User: The target is single-stranded DNA-binding protein from Paeniclostridium sordellii.

Target sequence: MNLIILIGRISNEFNLKYLPGTGTPVGEFDIAVNRKSTSKENQKTDFFTIQIWGKYAEVLSEKLTKGRLVSVKGYVQIDKWKDENNNTYSKFKVISKDVKSLDYISSN

Starting minibinder sequence: SREEREDRRGLEEFLKMVSNPEQLREVFRGFLARMAGSPALLRFLYEQARRVRDEGPPEYRAVAEEALREVERALAAQ

Here is the predicted structure of the unmutated complex.
């Protein structure tokens, strides 16, 4: 089982791109997730890049703005690459098909 | 040219976003079609596919090898 659930605030503008040829949309955005802390002085924030492939990325790009509180359900993928010294390094990605705004107030 | 620099950057950006072999195949095929009119861009695509074959995750190797063959055919066709 590979499942990740994150609740955090969108920290940048939604980045939407289109693949040449097929026109497949691909979207990325970061969320800020605060770590639990016993004091304000030790509050720490982790940033996760969320990636979405397909038409859902277009839908989200129109609805999600910086500062929105969202829940993200997806999975983690770790890709292993080699650097110029033939050492292995890892790239961490969160792939999602389920992003929900938790800010339900939709006023004009 | 400016258009060629944008095409190179676009390929690099999408390769960073790929998360499975089917997405990788879609990226390589889309850029092959876009780059087919430029030998310089085709050589750049070849080098990127070679890096994926040699430096990337093993599950991408078969798709990268297919892309290398397709680019070689496009270069030979001129």
């Amino acid at each position: 089982m590979n499942l990740i659930i994150l609740i955090g605030r969108i920290s940048n503008e939604f980045n939407l791109k289109y693949l040449p040829g097929t026109g497949t949309p691909v979207g990325e955005f970061d969320i800020a997730v605060n770590r639990k802390s016993t004091s304000k002085e030790n509050q720490k924030t982790d940033f996760f890049t969320i990636q979405i492939w397909g038409k859902y990325a277009e839908v989200l790009s129109e609805k999600l703005t910086k500062g929105r509180l969202v829940s993200v359900k997806g999975y983690v993928q770790i890709d292993k690459w080699k650097d110029e010294n033939n050492n292995t390094y890892s790239k961490f990605k969160v792939i999602s098909k389920d992003v929900k705004s938790l800010d339900y107030i939709s006023s004009n | 040219s400016r258009e060629e620099r944008e095409d190179r950057r676009g390929l690099e950006e999408f390769l960073k976003m790929v998360s499975n072999p089917e997405q990788l195949r879609e990226v390589f095929r889309g850029f092959l079609a876009r780059m087919a009119g430029s030998p310089a861009l085709l050589r750049f695509l070849y080098e990127q596919a070679r890096r994926v074959r040699d430096e990337g995750p093993p599950e991408y190797r078969a798709v990268a090898e297919e892309a290398l063959r397709e680019v070689e055919r496009a270069l030979a066709a001129q």

Expert: Every structure and binding outcome here comes from computation rather than experiment.

User: What does E26K do to the binder?

Expert: It is predicted to destabilize the complex. Glu26, in binder helix 2, rests against the target's Leu19, Thr22 and Thr24 and hydrogen-bonds to both threonines. Lysine only grazes Leu19, which suggests that this hydroxyl-bearing patch suits an acidic side chain better.

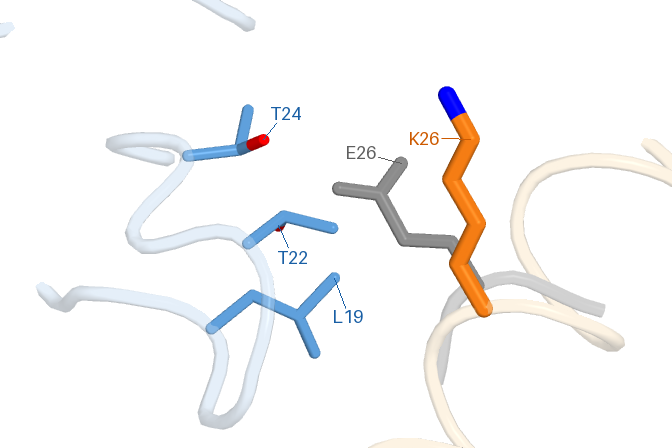
E26K beside target Leu19, Thr22 and Thr24, with the old side chain gray, the new one orange and target residues blue. These views use one predicted model apiece and draw its polar contacts as dashes; the description keeps to bonds found in a majority of the models.

User: How about D54E?

Expert: Predicted stability is essentially unchanged, so Asp54 stays. It sits in binder helix 3 with no lasting target contact, and the longer glutamate merely brushes target Lys82. Binder Phe31 loses contact with target Leu19, at no apparent cost.

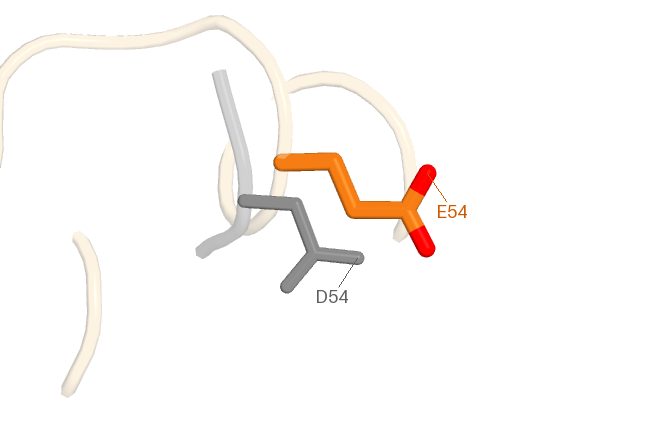
D54E, with no target residue near enough to draw.

User: And M17T+V18Y+G56M?

Expert: This variant is predicted to destabilize the complex greatly, and no reliable binding arrangement emerges. In the running best, binder Met17 lies against target Val26 and Glu28, its backbone and that of Val18 hydrogen-bond to target Gln51 and Lys93 respectively, and loop residue Gly56 skims target Lys80 and Trp81. The changes may disrupt that close fit, but none can be singled out.

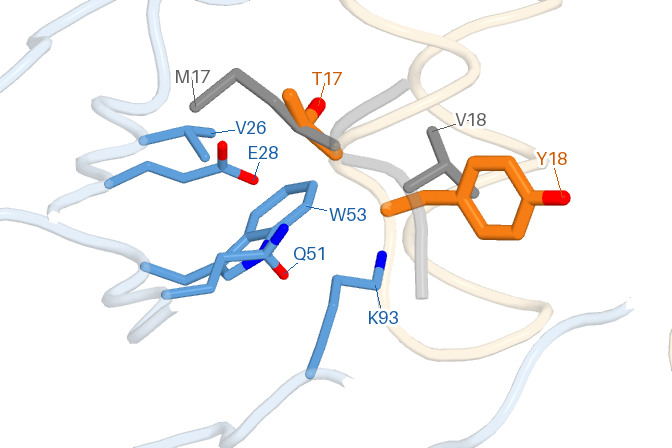
M17T and V18Y with target Val26, Glu28, Gln51, Trp53 and Lys93.

User: What happens with E13I?

Expert: The mutation is predicted to destabilize the complex. Glu13, in binder helix 1, forms a salt bridge with target Lys17. Isoleucine still touches the lysine, but that nonpolar contact apparently cannot make up for the lost polar interaction.

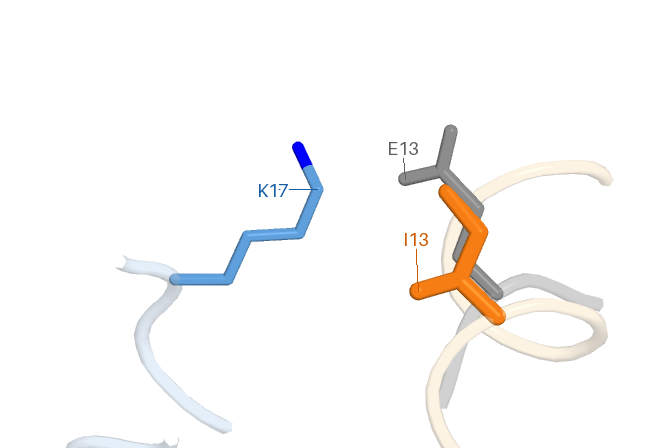
E13I next to target Lys17.

User: What about E13K+V27I+P57V?

Expert: The prediction is strong destabilization, with no dependable placement of the binder. Lysine replaces the acid paired with target Lys17, while the other mutations alter Val27, which meets target Leu19, and Pro57, which meets target Asp79 and Trp81. Charge repulsion or a reshaped loop could contribute, but the effects cannot be separated.

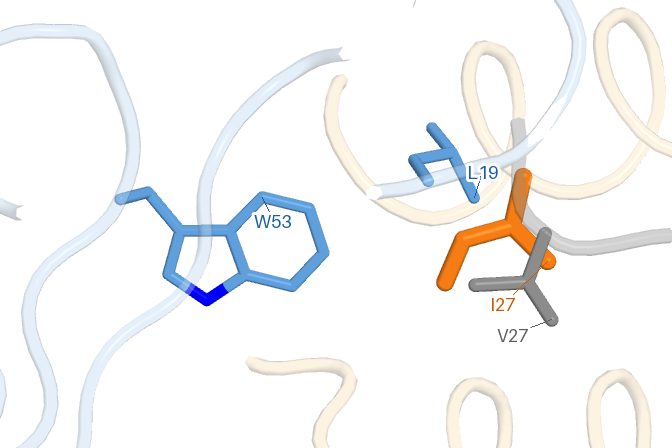
V27I near target Leu19 and Trp53.

User: How does E13R+Q23E+D54E fare?

Expert: It is predicted to destabilize the complex. Arg13 turns the salt bridge with target Lys17 into a meeting of positive charges. Binder position 23 keeps its contact with target Trp53, position 54 stays off the target, and binder Glu55 gains contact with target Lys82. Repulsion is a plausible cause, though not isolated.

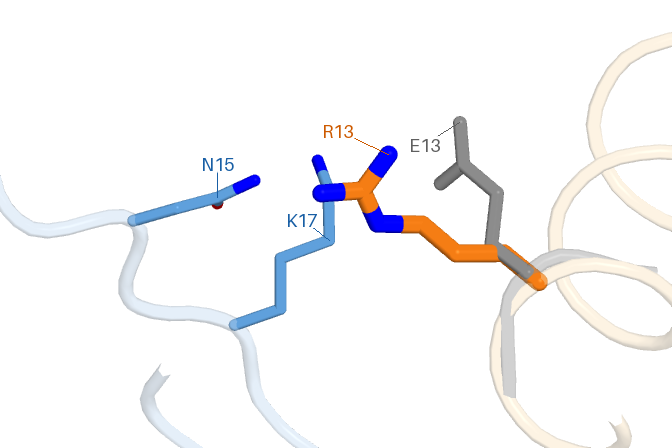
E13R beside target Asn15 and Lys17.

User: What does K16R do?

Expert: It is predicted to stabilize the complex and becomes the running best. Position 16, in binder helix 1, keeps its backbone hydrogen bond to target Lys93, and arginine adds a salt bridge to target Glu28. Its longer reach and broad charged tip probably allow a pairing that lysine misses.

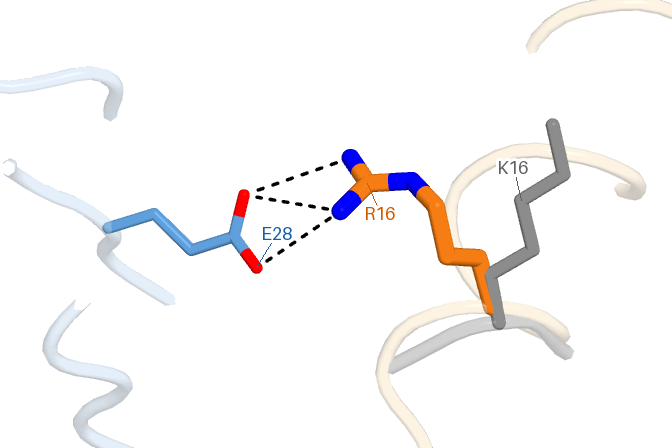
K16R alongside target Glu28.

User: And F31Y+S38R?

Expert: Together they are predicted to stabilize the complex, and both join the running best. Tyr31, in binder helix 2, sits against target Pro20 as phenylalanine does, while loop position 38 has no stable target contact either way. Binder Met17 gains side-chain contact with target Gln51, but the mutated residues' own contacts do not explain the improvement.

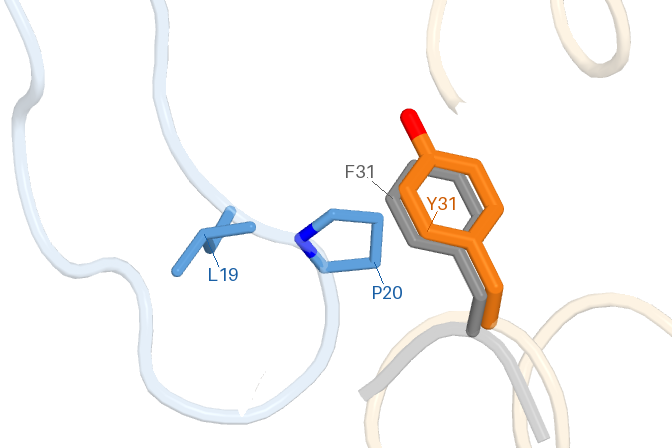
F31Y near target Leu19 and Pro20.

User: What comes of V52K+G56N?

Expert: The pair is predicted to destabilize the complex severely. Val52, in binder helix 3, offers a nonpolar surface to target Trp81, whereas neither Lys52 nor Asn56 holds on to the target. Binder Glu55 loses its backbone hydrogen bond to target Lys82, Pro57 leaves target Asp79, and Ser19 loses its hydrogen bond to target Gln51. A few gains elsewhere apparently cannot compensate.

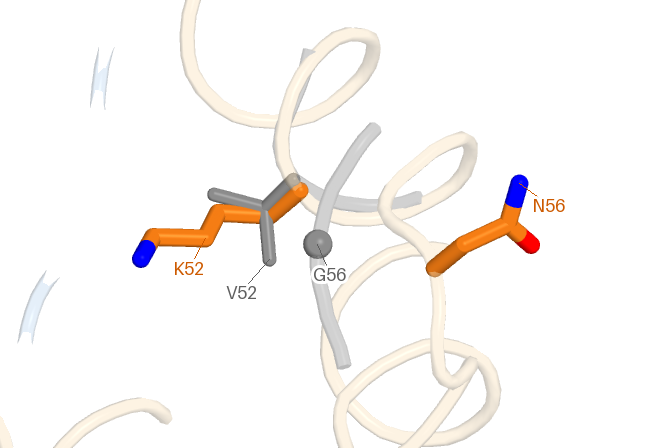
G56N and V52K, with the old binder overlaid on the new pose and no target residue near enough to draw.

User: How about R51W?

Expert: This is predicted to destabilize the complex. Arg51, in binder helix 3, only brushes target Trp81, and tryptophan makes fuller contact with it. The contacts do not explain the loss, so added aromatic packing is no guarantee of improvement.

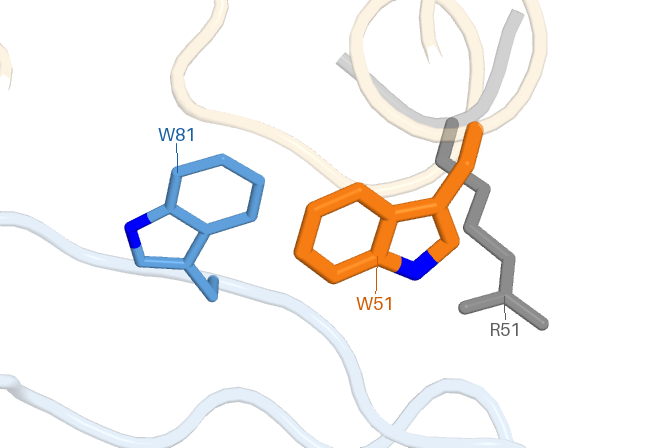
R51W beside target Trp81.

User: What about D7A+E13Y+R34L?

Expert: This variant is predicted to stabilize the complex and takes over as the running best. Tyr13 gives up the salt bridge but lies against target Lys17 and Glu28, hydrogen-bonding to the latter. Leu34 keeps arginine's contact with target Pro20, and position 7 remains off the interface. Tyrosine's ring and hydroxyl offer a plausible explanation, though the credit belongs to the three mutations together.

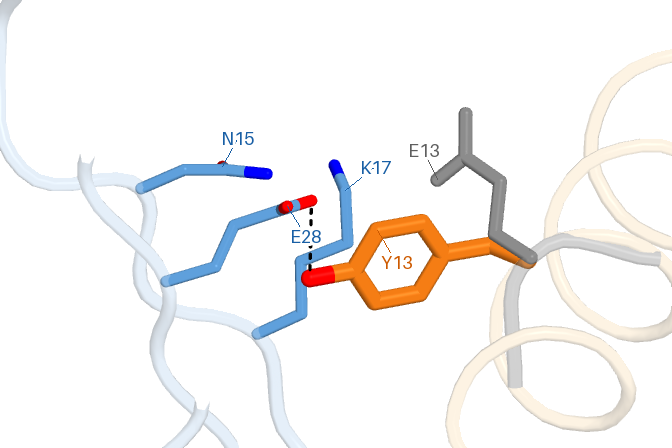
E13Y with target Asn15, Lys17 and Glu28.

User: And R16D+E26D?

Expert: Predicted stability stays about level, and neither mutation is kept. Asp16 trades the salt bridge with target Glu28 for one with target Lys91 and retains the backbone hydrogen bond. The shorter Asp26 still touches target Thr22 but loses Leu19 and both threonine hydrogen bonds, while binder Met17 slips off target Val26. Either the effects offset each other, or those hydrogen bonds matter less than having an acid there.

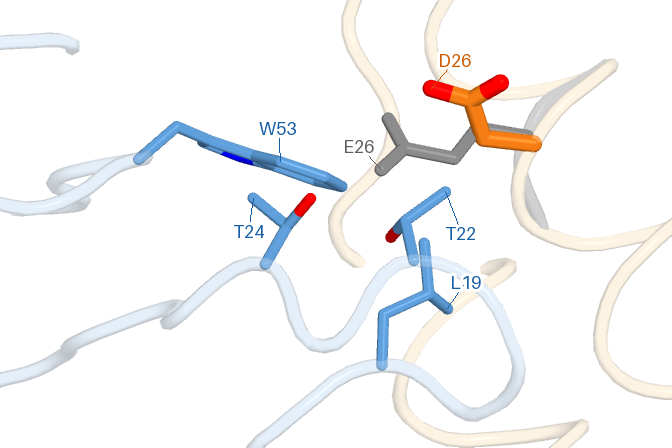
E26D near target Leu19, Thr22, Thr24 and Trp53.

User: What does S19E+Q23E do?

Expert: It is predicted to destabilize the complex drastically, leaving no trustworthy pose. In the running best, binder loop residue Ser19 hydrogen-bonds to target Gln51 and, through its backbone, to Gln77, while Gln23 leans on target Trp53. Glutamate may be too large and charged for serine's place, but Q23E also appears in an earlier destabilized variant and could contribute.

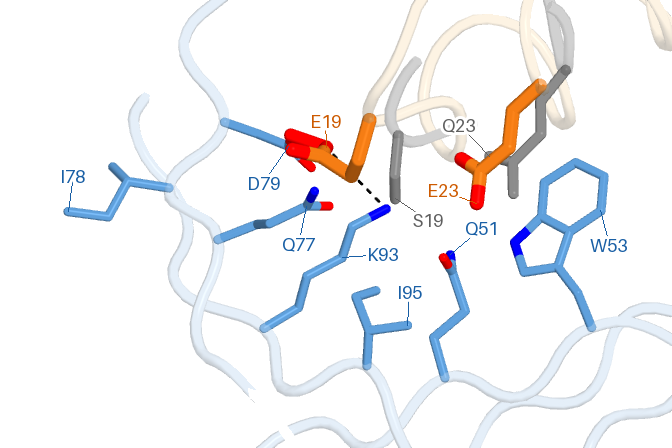
S19E and Q23E among target Gln51, Trp53, Gln77, Asp79, Lys93 and Ile95.

User: How does Y13K+L34M+E55D turn out?

Expert: A large destabilization is predicted. Lys13 forms a salt bridge with target Glu28, but gives up the aromatic ring and places a positive charge beside target Lys17. Met34 still meets target Pro20, and Asp55 keeps the backbone bond to target Lys82 while adding contact with it. Position 13 is a reasonable suspect, though unproven.

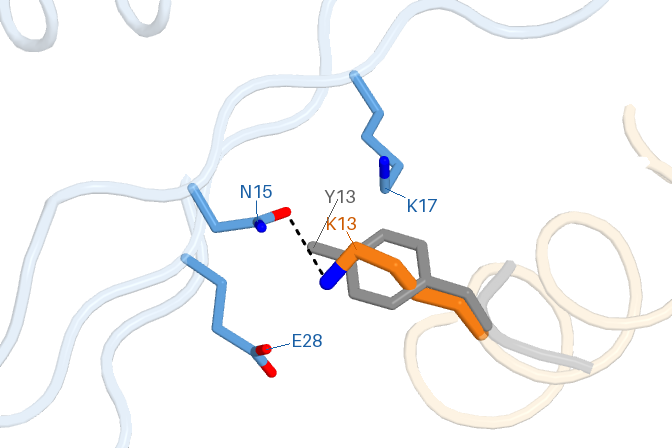
Y13K beside target Asn15, Lys17 and Glu28.

User: What about Y13E+F14G?

Expert: These are predicted to destabilize the complex greatly. Glu13 restores the salt bridge to target Lys17 but loses Glu28. Phe14, in binder helix 1, covers target Lys17, Tyr18, Leu19, Pro20 and Val26, and glycine gives up all of that; binder Met17 also loses side-chain contact with target Gln51. Emptying this largely nonpolar patch probably matters, and glycine may weaken the helix too.

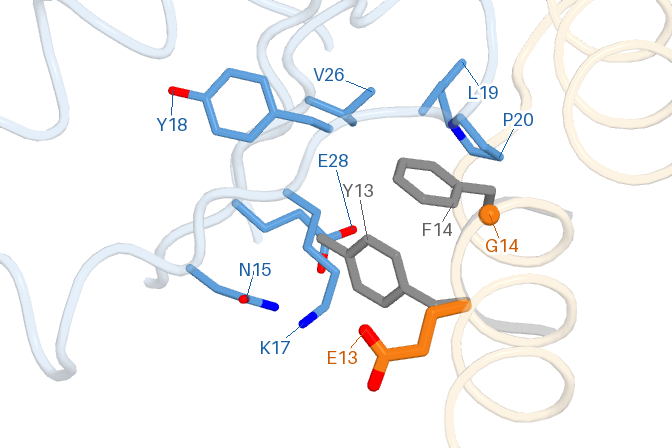
Y13E and F14G with target Lys17, Tyr18, Leu19, Pro20, Val26 and Glu28.

User: And V18L+E26R?

Expert: The complex is predicted to be strongly destabilized. Leu18 keeps its backbone bond to target Lys93 but loses valine's contact with target Trp53. Arg26 abandons both target threonines and just grazes Leu19, echoing lysine at this position. Binder Ser19 also loses its hydrogen bond to target Gln51 while gaining contact with Ile95. Either mutation could contribute.

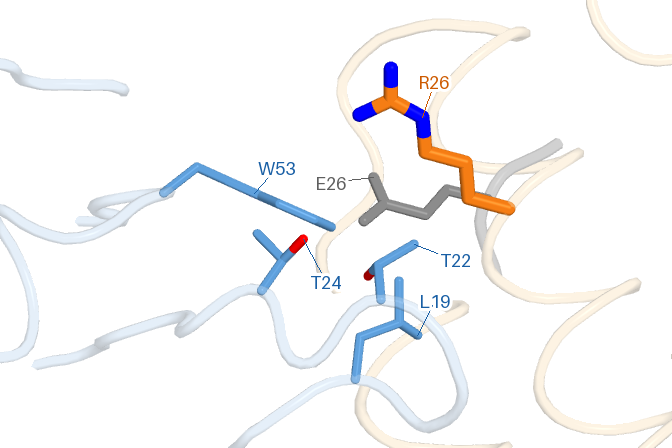
E26R near target Leu19, Thr22, Thr24 and Trp53.

User: What happens with G56H?

Expert: It is predicted to destabilize the complex. Histidine skims target Lys80 and Trp81 much as glycine does, but its neighbors suffer: binder Glu55 loses the backbone bond to target Lys82, and Pro57 leaves target Asp79 and Trp81. The loop probably needs glycine's small size or backbone freedom, consistent with the losses in variants carrying Met56 or Asn56.

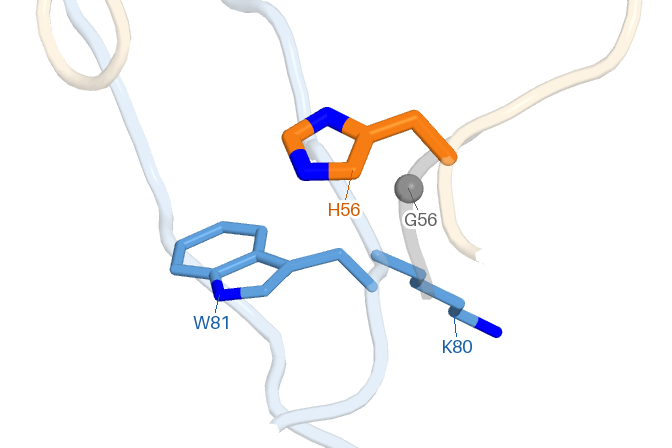
G56H beside target Lys80 and Trp81.

User: How about Y13E+A36R+E59F?

Expert: This combination is predicted to destabilize the complex. Glu13 again pairs with target Lys17 at the expense of tyrosine's contacts with Glu28. Loop position 36 stays off the target, and Phe59, in binder helix 4, removes a negative charge near target Asp79 without making a lasting contact. The result fits a preference for Tyr13, without isolating it.

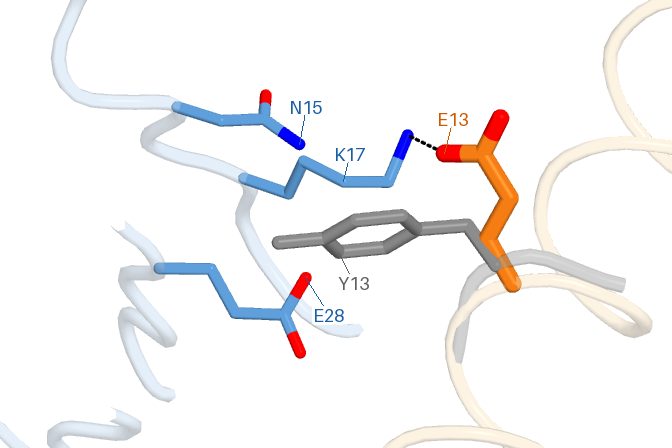
Y13E with target Asn15, Lys17 and Glu28.

User: What does Y13Q+E26L+Y60F do?

Expert: It is predicted to destabilize the complex severely. Gln13 only brushes target Lys17, Leu26 cannot hydrogen-bond to the target threonines, and Phe60 loses tyrosine's faint contact with target Gln77 and Asp79. Binder Arg16, Glu55 and Pro57 also lose interactions with target Glu28, Lys82 and Asp79, respectively. Despite gains at binder Met17 and Ser19, several parts of the interface seem to loosen together.

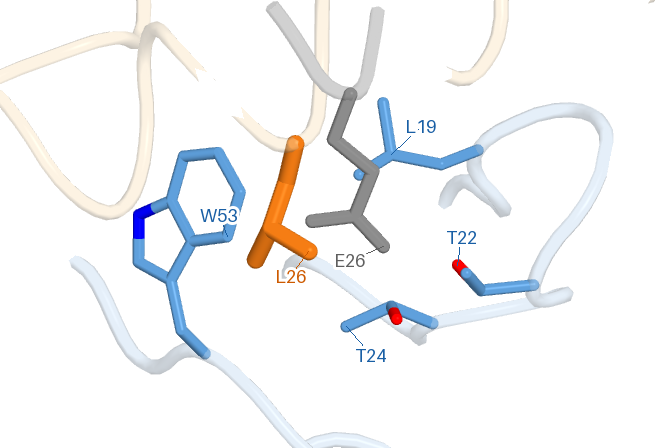
E26L near target Leu19, Thr22, Thr24 and Trp53.

User: Which design is best overall, and what does this target want from a binder?

Expert: The best carries D7A+E13Y+K16R+F31Y+R34L+S38R. It is predicted to form a far more stable complex than the starting design, with a confidently modelled interface.

Final sequence: SREEREARRGLEYFLRMVSNPEQLREVFRGYLALMAGRPALLRFLYEQARRVRDEGPPEYRAVAEEALREVERALAAQ

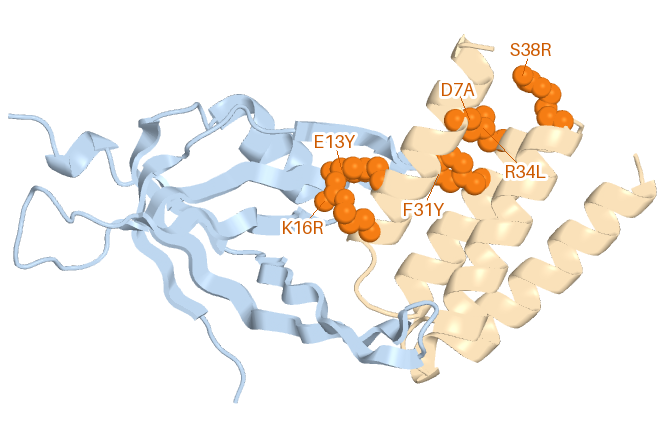
The final complex, with the target pale blue, the binder pale orange and side chains that differ from the start as orange spheres.

In binder helix 1, the predictions favor Tyr13 spanning target Lys17 and Glu28, a large nonpolar Phe14 over the Leu19 and Val26 patch, and Arg16 reaching Glu28. They favor keeping Met17, Val18 and a small, polar Ser19, which hydrogen-bond along the target's strands. In helix 2, the favored design has Gln23 against target Trp53, an acid at position 26 by Thr22 and Thr24, and Val27, Tyr31 and Leu34 covering Leu19 and Pro20. Nonpolar Val52 and Pro57 meet target Trp81, with Gly56 apparently letting the Glu55 backbone bond to target Lys82.

The predictions disfavor isoleucine or a positive charge at binder position 13, basic or nonpolar residues at 26, tryptophan at 51, and replacing Gly56. Several of these preferences, including Tyr13, Phe14 and Ser19, rest on combined mutations and are less certain than those from single changes.